The target is a ribbon-helix-helix CopG family protein from Sinimarinibacterium flocculans.

Target sequence: MPDIHARDPDDLVHGRVLEYARRSGKTVSQAVRELLARGLDASSGEVIDAVALAQQVHARIAALDGRIPANADYFRAMLLTLLEDVMLTRQIAALMKPEIVQKAQQNARAAFDQMVREGTL

Starting minibinder sequence: MKIFRILFKSSIKNHKYLLKKLEKKLKDLEDDDDDDDDKKDQIKKFIKQLKSYIKINKQFLAPLDQ

Co-folded model of the target and the binder:
């Protein structure tokens, strides 16, 4: 049976782990294993893996909106609608002039900047 | 849900801009002697699609904007 042992001489982590375990309704052993696994995952994420990144974004969205899992179909419909909006814009841009593409890029940048300012990214 | 509110607002703004541009282009083509019926039909199709998608985007935005 593998075992991990570490001292916390200044008690900087020990109390925080106990509080996390209490708040989460978990045993101390459970909390330690969970927190170490999270730390190891974070440390090993130097190279961006598109699949892993998508999974992390999805999990964070689910955690933030955990009260609305019954809205998965609504969430999917919103994403589909936005994809269709992009495709329609691309078709019209191919018909129109390059300045239409520049305008779409400006609008996308403005929307992205707004999301950063509001802390959604 | 803040992300979707921003995205739908941006999409509506972009689609309204494109709609105005296509309506002007259609009027210019109808005033010319050189009829390109296929191009006029394509523009009319895109105008209908833009109007429909603006409506759909507004339906998704309404509950998010409260």
């Amino acid at each position: 049976m593998p075992d991990i042992h570490a001292r916390d001489p200044d008690d900087l982590v020990h109390g925080r782990v106990l509080e996390y375990a209490r708040r989460s309704g978990k045993t101390v052993s459970q909390a330690v294993r969970e927190l170490l696994a999270r730390g190891l995952d974070a440390s090993s994420g130097e190279v961006i893996d598109a699949v892993a990144l998508a999974q992390q974004v999805h999990a964070r969205i689910a955690a933030l909106d955990g009260r609305i899992p019954a809205n998965a179909d609504y969430f999917r419909a919103m994403l589909l609608t936005l994809l269709e909006d992009v495709m329609l814009t691309r078709q019209i841009a191919a018909l129109m002039k390059p300045e239409i593409v520049q305008k779409a890029q400006q609008n996308a940048r403005a929307a992205f900047d707004q999301m950063v300012r509001e802390g959604t990214l | 849900m803040k992300i979707f509110r921003i995205l739908f607002k941006s999409s509506i703004k972009n689609h309204k801009y494109l709609l105005k541009k296509l309506e002007k282009k259609l009027k210019d083509l109808e005033d010319d002697d050189d009829d390109d019926d296929d191009k006029k039909d394509q523009i009319k199709k895109f105008i209908k699609q833009l109007k429909s998608y603006i409506k759909i985007n507004k339906q998704f935005l309404a509950p998010l904007d409260q």

All structures and effects here are computed, so each outcome reflects a prediction rather than an assay.

## Variant 1

The starting binder, the first template, receives Ile3 to Val, Phe8 to Ile and Tyr53 to Leu. On the target, Ile3 contacts Met115 and Thr120, Phe8 covers Met78, Thr81 and Leu82, and Tyr53 lies against Leu88 and hydrogen-bonds to Glu84. Following these changes, the complex shows impaired predicted binding and no reliable pose. Smaller side chains and a lost hydroxyl may both contribute.

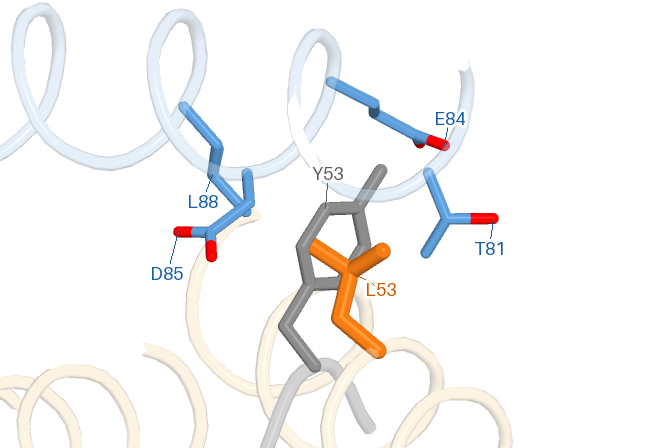
Tyr53 to Leu near Glu84, Asp85 and Leu88, with the old side chain gray, the new orange and target residues blue. Each close-up shows one of several predicted models, with close polar atoms joined by dashes; some don't hold up in repeat predictions, and the text doesn't count them.

## Variant 2

Met1 to Asp, Ser11 to Tyr and Phe60 to Leu replace, respectively, a contact with target Met78, a hydrogen bond to Asp85, and a ring spanning Tyr74, Ala77, Met78 and Thr81. With these changes, the binder likely ranks below the template. Its placement is uncertain, but tyrosine may be too bulky for the serine's site.

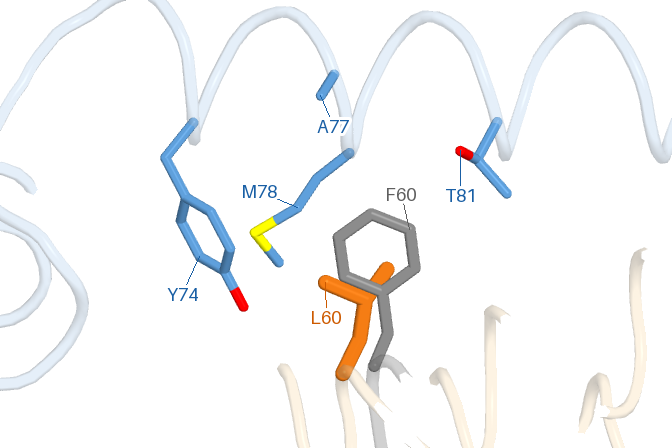
Phe60 to Leu beside target Tyr74, Ala77, Met78 and Thr81.

## Variant 3

Ile43 to Phe enlarges a second-helix residue that only grazes target Leu95. In this variant, the predicted interaction is weakened. No dependable pose emerges, and so marginal a contact does not explain the loss.

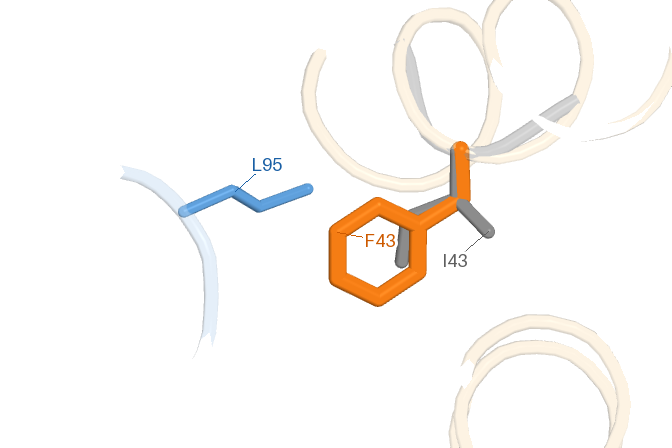
Ile43 to Phe near target Leu95, overlaid on the template's pose.

## Variant 4

The changes are Ile3 to Met, His15 to Leu and Tyr53 to His. Ile3 touches target Met115 and Thr120, while His15 and Tyr53 hydrogen-bond to Asp85 and Glu84, respectively. In silico, affinity improves, and this variant becomes the template. Met3 keeps Met115, Leu15 rests against Asp85, and His53 hydrogen-bonds to Asp85 while still touching Glu84 and Leu88. That carboxylate thus exchanges one histidine partner for another, possibly better placed, though no change is isolated.

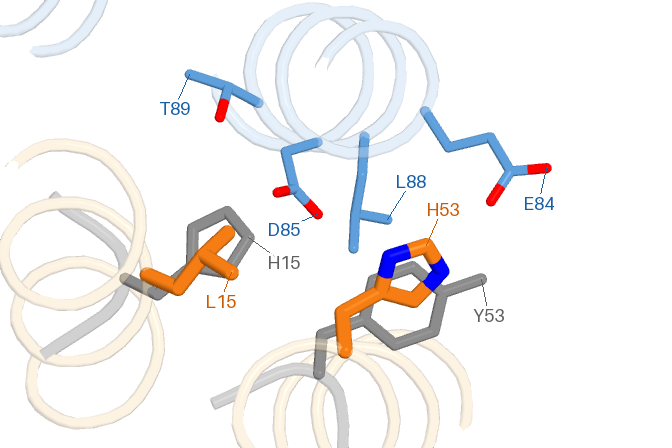
Tyr53 to His and His15 to Leu around target Glu84, Asp85, Leu88 and Thr89.

## Variant 5

Phe4 to Met and Leu7 to Ala alter residues that together cover target Met78, Leu79, Leu82 and Met115. They come with Leu18 to Val, against Thr89 and Ile92, and Gln49 to Asn, against Leu88. Predicted affinity, set against the template, comes out far behind. The model cannot place the binder reliably, perhaps because too much hydrophobic bulk disappears at once.

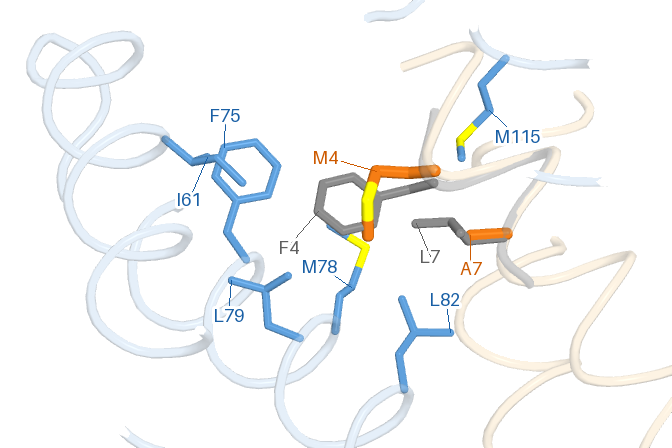
Phe4 to Met and Leu7 to Ala near target Met78, Leu79, Leu82 and Met115, overlaid on the template's pose.

## Variant 6

Leu7 to Met faces target Leu82 and Met115, Phe60 to Tyr alters the ring on the Tyr74 patch, and Leu64 to Arg replaces a faint Met78 contact. The changes hurt predicted binding. Met7 keeps both partners and Arg64 reaches Tyr74, but Tyr60 loses Ala77. The largely nonpolar patch may disfavor added polar groups.

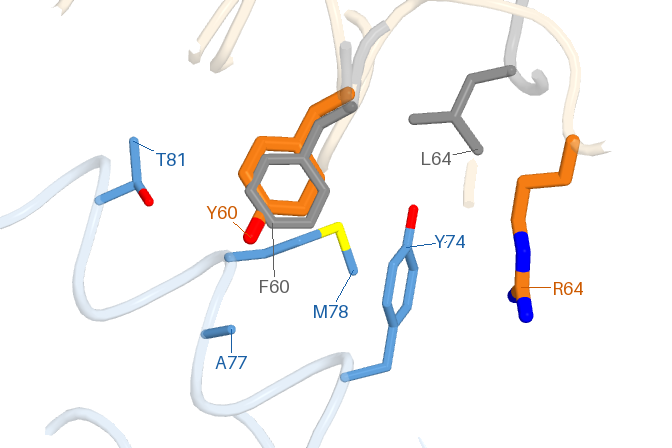
Phe60 to Tyr and Leu64 to Arg beside target Tyr74, Ala77, Met78 and Thr81.

## Variant 7

This variant combines Lys2 to Arg, Leu22 to Tyr, Phe60 to Leu and Leu64 to Val. The original residues meet, in order, target Thr120, Ile92 and Met96, the Tyr74 patch and, faintly, Met78. Following these changes, the complex shows severely impaired predicted binding, without a trustworthy pose. Crowding at position 22 and thinner coverage at 60 are plausible causes.

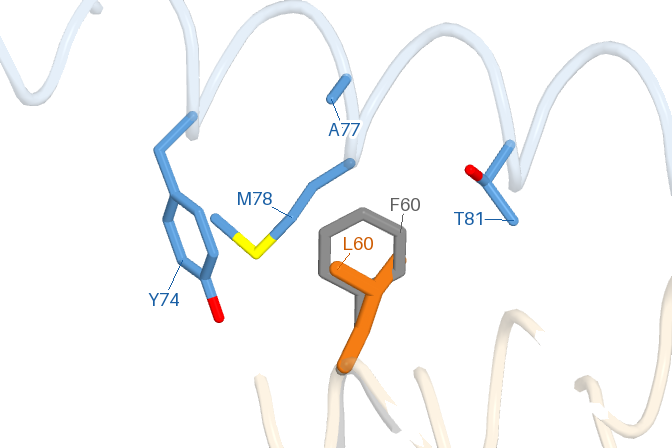
Phe60 to Leu near target Tyr74, Ala77, Met78 and Thr81, overlaid on the template's pose.

## Variant 8

Phe46 to Leu replaces a second-helix ring lying across target Leu88, Gln91, Ile92 and Leu95. With this change, the binder likely ranks below the template. Leu46 retains only Ile92, suggesting that hydrophobicity is insufficient here without the breadth of a ring.

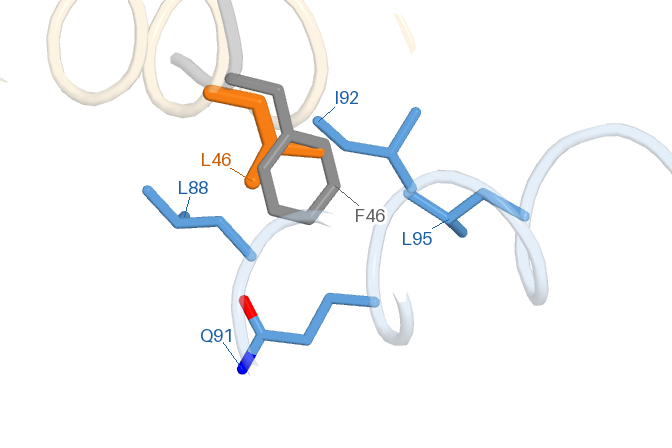
Phe46 to Leu beside target Leu88, Gln91, Ile92 and Leu95.

## Variant 9

Met1 to Tyr, Ser11 to Ile and Gln49 to Phe alter contacts with target Phe75 and Leu88 and the serine's hydrogen bond to Asp85. In this variant, the predicted interaction is greatly weakened. No pose is reliable, but isoleucine cannot donate that bond and may crowd the carboxylate.

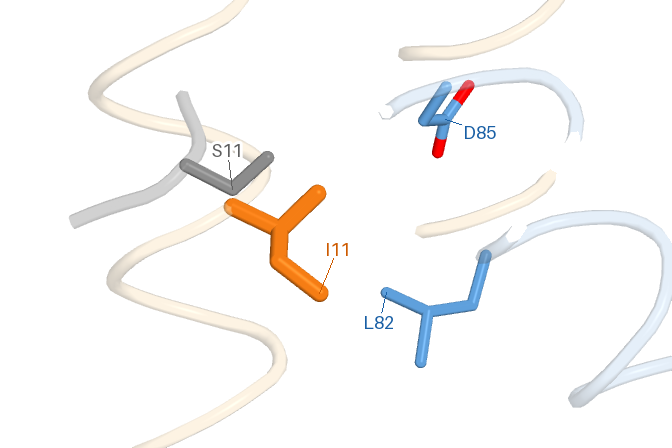
Ser11 to Ile near target Leu82 and Asp85.

## Variant 10

Lys21 to Glu reverses the charge of a first-helix residue that brushes target Met96. In silico, affinity improves over the template, and the change is carried forward. Glu21 forms a salt bridge with target Lys97, and binder Leu18 gains contact with Ile100. An attractive charge pair probably replaces an unfavorable one.

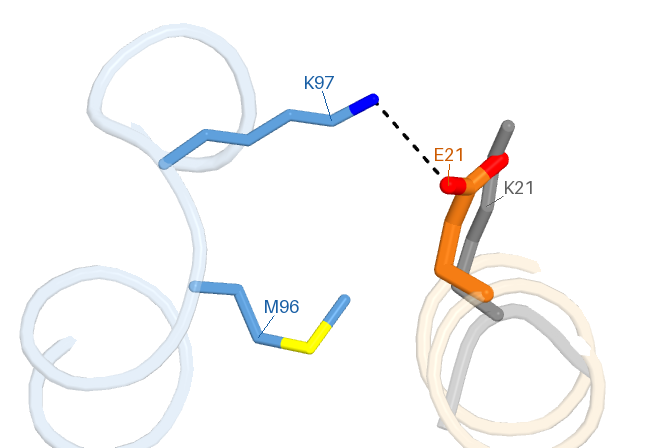
Lys21 to Glu beside target Met96 and Lys97.

## Variant 11

Arg5 to Tyr alters a salt bridge to target Glu118, and Lys25 to Met a contact with Met96. Leu15 to Thr and Asn57 to Gln both adjoin Asp85, which Asn57 hydrogen-bonds. Predicted affinity comes out far behind the template's, with no dependable pose. The longer glutamine may misplace its amide, although any of the changes could contribute.

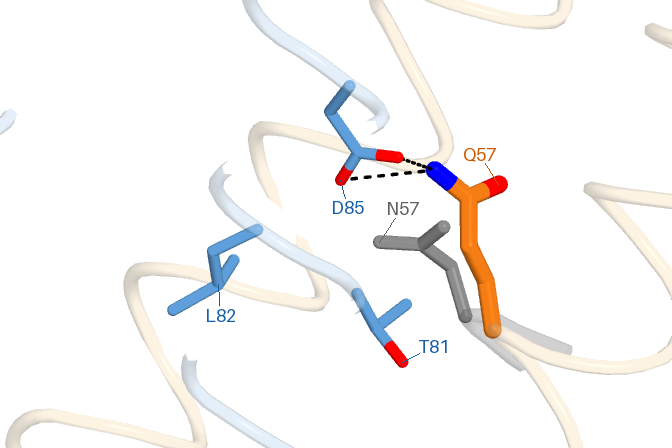
Asn57 to Gln near target Thr81, Leu82 and Asp85.

## Variant 12

Pro63 to His replaces a residue near the binder's C-terminus that skims target Tyr74. The change is neutral for predicted binding and is not retained. His63 settles against Tyr74 and binder Leu64 against Met78, but losing the bridge from binder Arg5 to Glu118 may offset these gains.

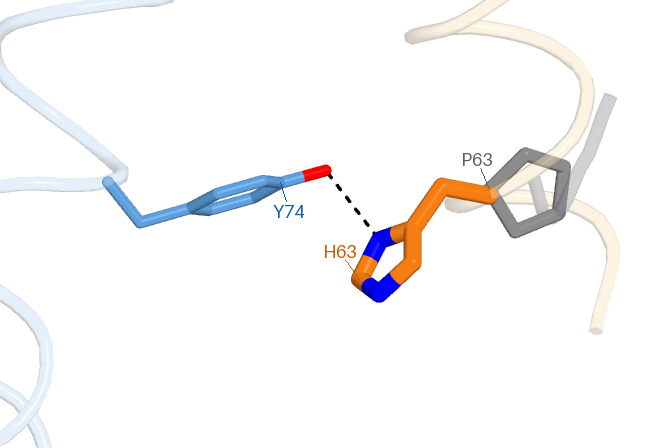
Pro63 to His beside target Tyr74.

## Variant 13

Phe4 to Trp enlarges the ring on target Met78, Leu79 and Leu82. Gln49 to Ala and Pro63 to Ala alter a Leu88 contact and a faint Tyr74 contact. Following these changes, the complex shows essentially unchanged predicted binding, and the template stays. Trp4 adds Phe75, but Ala49 scarcely reaches Leu88, and binder Met1, Arg5 and Leu50 lose contacts. Position 4 apparently accommodates a larger ring.

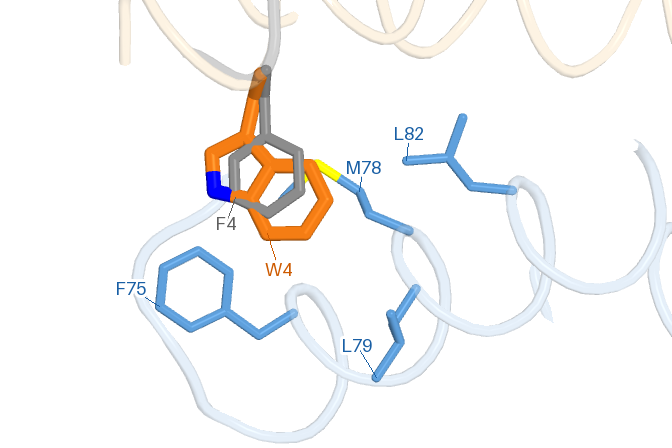
Phe4 to Trp among target Phe75, Met78, Leu79 and Leu82, with the template overlaid on the new pose.

## Variant 14

The changes are Glu21 to Asp, Leu22 to Gln, Gln42 to Leu and Phe46 to Tyr. Glu21 pairs with target Lys97, and the others line the surface from Leu88 to Met96. With this set, the binder likely ranks far below the template, and its pose is unresolved. Aspartate may fall short of Lys97, and glutamine may suit nonpolar Ile92 and Met96 poorly.

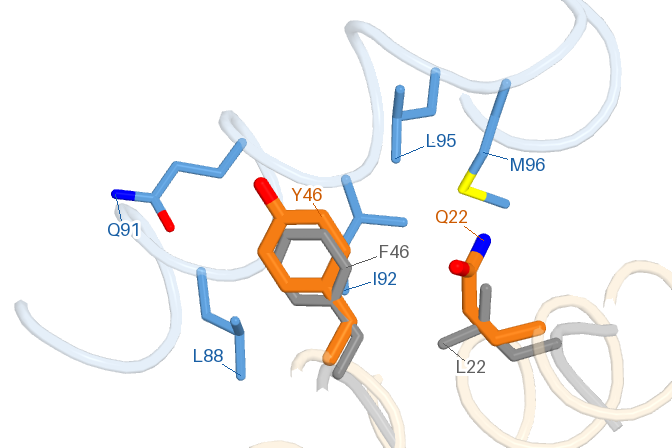
Phe46 to Tyr and Leu22 to Gln near target Leu88, Ile92, Leu95 and Met96.

## Variant 15

Met3 to Pro, Phe4 to Met and Phe60 to Tyr affect contacts with target Met115, the Leu82 patch and the Tyr74 patch, respectively. In this variant, the predicted interaction is weakened. Pro3 shifts to Thr120 and Met4 to Tyr74, while Tyr60 gains a backbone hydrogen bond with Tyr74 but leaves Met78 and Thr81. Binder Phe8 also loses Leu82, so the bond probably cannot repay the lost packing.

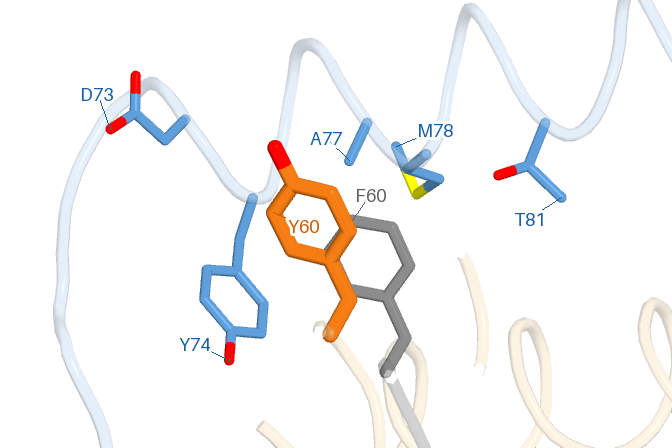
Phe60 to Tyr beside target Tyr74, Ala77, Met78 and Thr81.

## Variant 16

Ser10 to Asn replaces a residue just short of target Asn107 and Ala111, and Leu18 to Val one touching Thr89, Ile92 and Ile100. Gln42 to Lys and Phe46 to Tyr both adjoin Leu95. In silico, affinity improves, making this the template. Asn10 meets Asn107 and Ala111, and binder Asn14 gains Ala104. Val18 keeps only Ile92, Lys42 keeps Leu95, and Tyr46 spans Leu88, Ile92 and Leu95. Better first-helix coverage may explain the gain. Val18 and Tyr46 are tolerated here, suggesting that their companions drive the earlier losses.

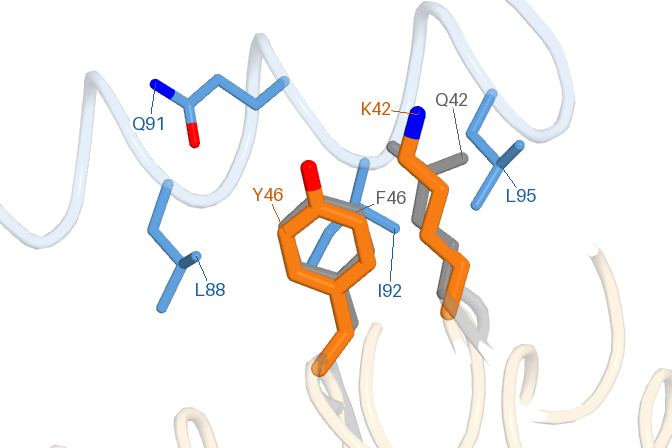
Phe46 to Tyr and Gln42 to Lys beside target Leu88, Gln91, Ile92 and Leu95.

## Variant 17

Phe4 to Leu and Phe60 to Met remove rings flanking target Met78, while Lys42 to Arg alters a Leu95 contact. Predicted affinity, set against the template, comes out far behind. Leu4 loses Phe75, Leu79 and Leu82, and Arg42 hardly reaches Leu95. Met60 gains a backbone hydrogen bond with Tyr74, but both it and binder Phe8 lose Thr81. Aliphatic side chains seem unable to fill this surface.

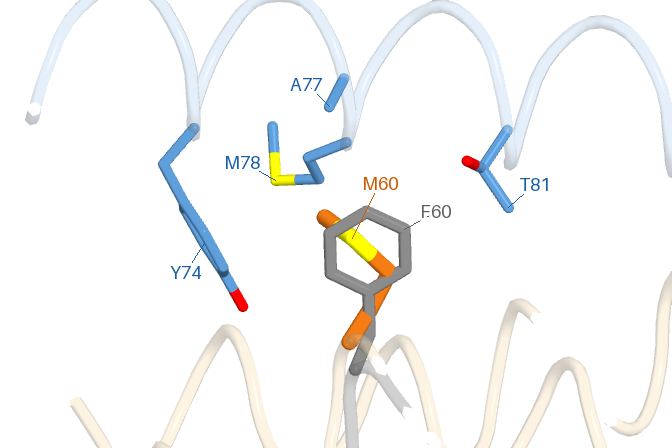
Phe60 to Met beside target Tyr74, Ala77, Met78 and Thr81.

## Variant 18

Lys39 to Met and Pro63 to His replace residues that graze target Leu95 and Tyr74, and Leu50 to Val shortens one on Leu88 and Ile92. The changes help predicted binding and are carried forward. Met39 lies against Leu95, Val50 keeps Leu88, His63 hydrogen-bonds to Tyr74, and binder Leu64 gains Met78. Both ends of the second helix may be better anchored, although His63 alone is neutral on an earlier template.

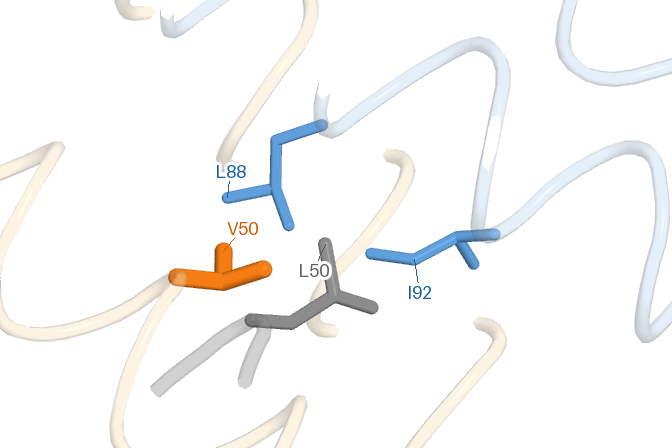
Leu50 to Val beside target Leu88 and Ile92.

## Variant 19

Phe8 to Val shrinks the ring on target Met78, Thr81 and Leu82. Val18 to Leu and Leu22 to Tyr enlarge residues on Ile92, and Glu21 to Arg reverses the charge paired with Lys97. Following these changes, the complex shows severely impaired predicted binding and no credible pose. Charge repulsion, lost packing and crowding could all contribute.

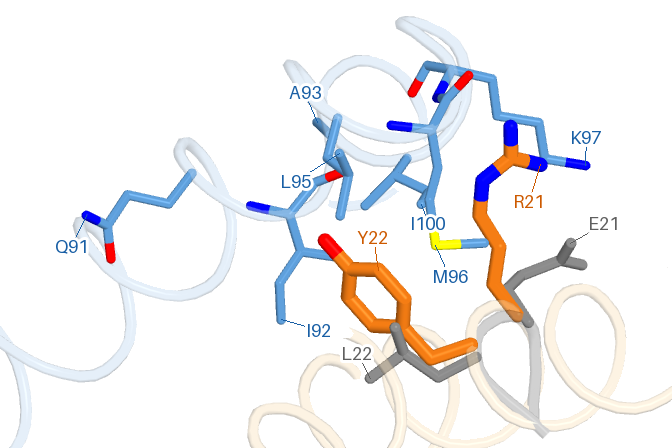
Leu22 to Tyr and Glu21 to Arg near target Ile92, Met96 and Lys97, overlaid on the template's pose.

## Final design and target preferences

Variant 18 is the best overall, with a confidently modelled interface and predicted binding far above the start's.

Final sequence: MKMFRILFKNSIKNLKYVLKELEKKLKDLEDDDDDDDDMKDKIKKYIKQVKSHIKINKQFLAHLDQ

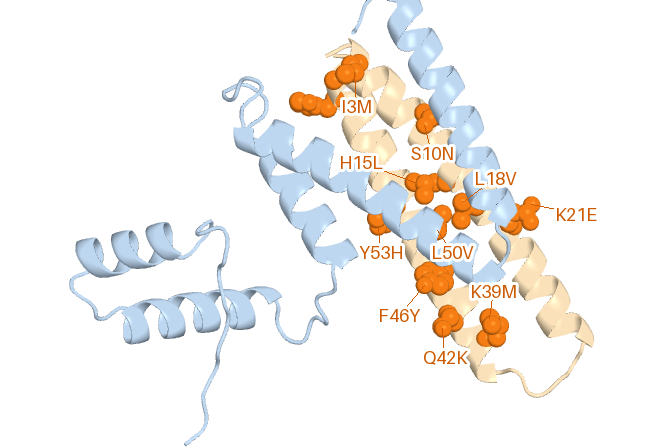
The final complex, with the target pale blue, the binder pale orange and side chains that differ from the start as orange spheres.

The predictions favor broad aromatic side chains on the target's hydrophobic helical surface: Phe or Trp at binder position 4, Phe at 8 and 60 around target Met78, and Phe or Tyr at 46 across Leu88, Ile92 and Leu95. They also favor Leu22 against Ile92 and Met96, compact hydrogen-bond donors around Asp85 (Ser11, His53 and Asn57), and Glu21 opposite Lys97. Asn10, Met39 and His63 extend the interface, though their benefit appears only in combinations.

The predictions disfavor shrinking those rings, replacing Phe60 or Leu22, enlarging positions 11 or 43, and putting a positive charge at 21. Only the effects at 21, 43, 46 and 63 are tested singly, so the other preferences are inferred from grouped changes.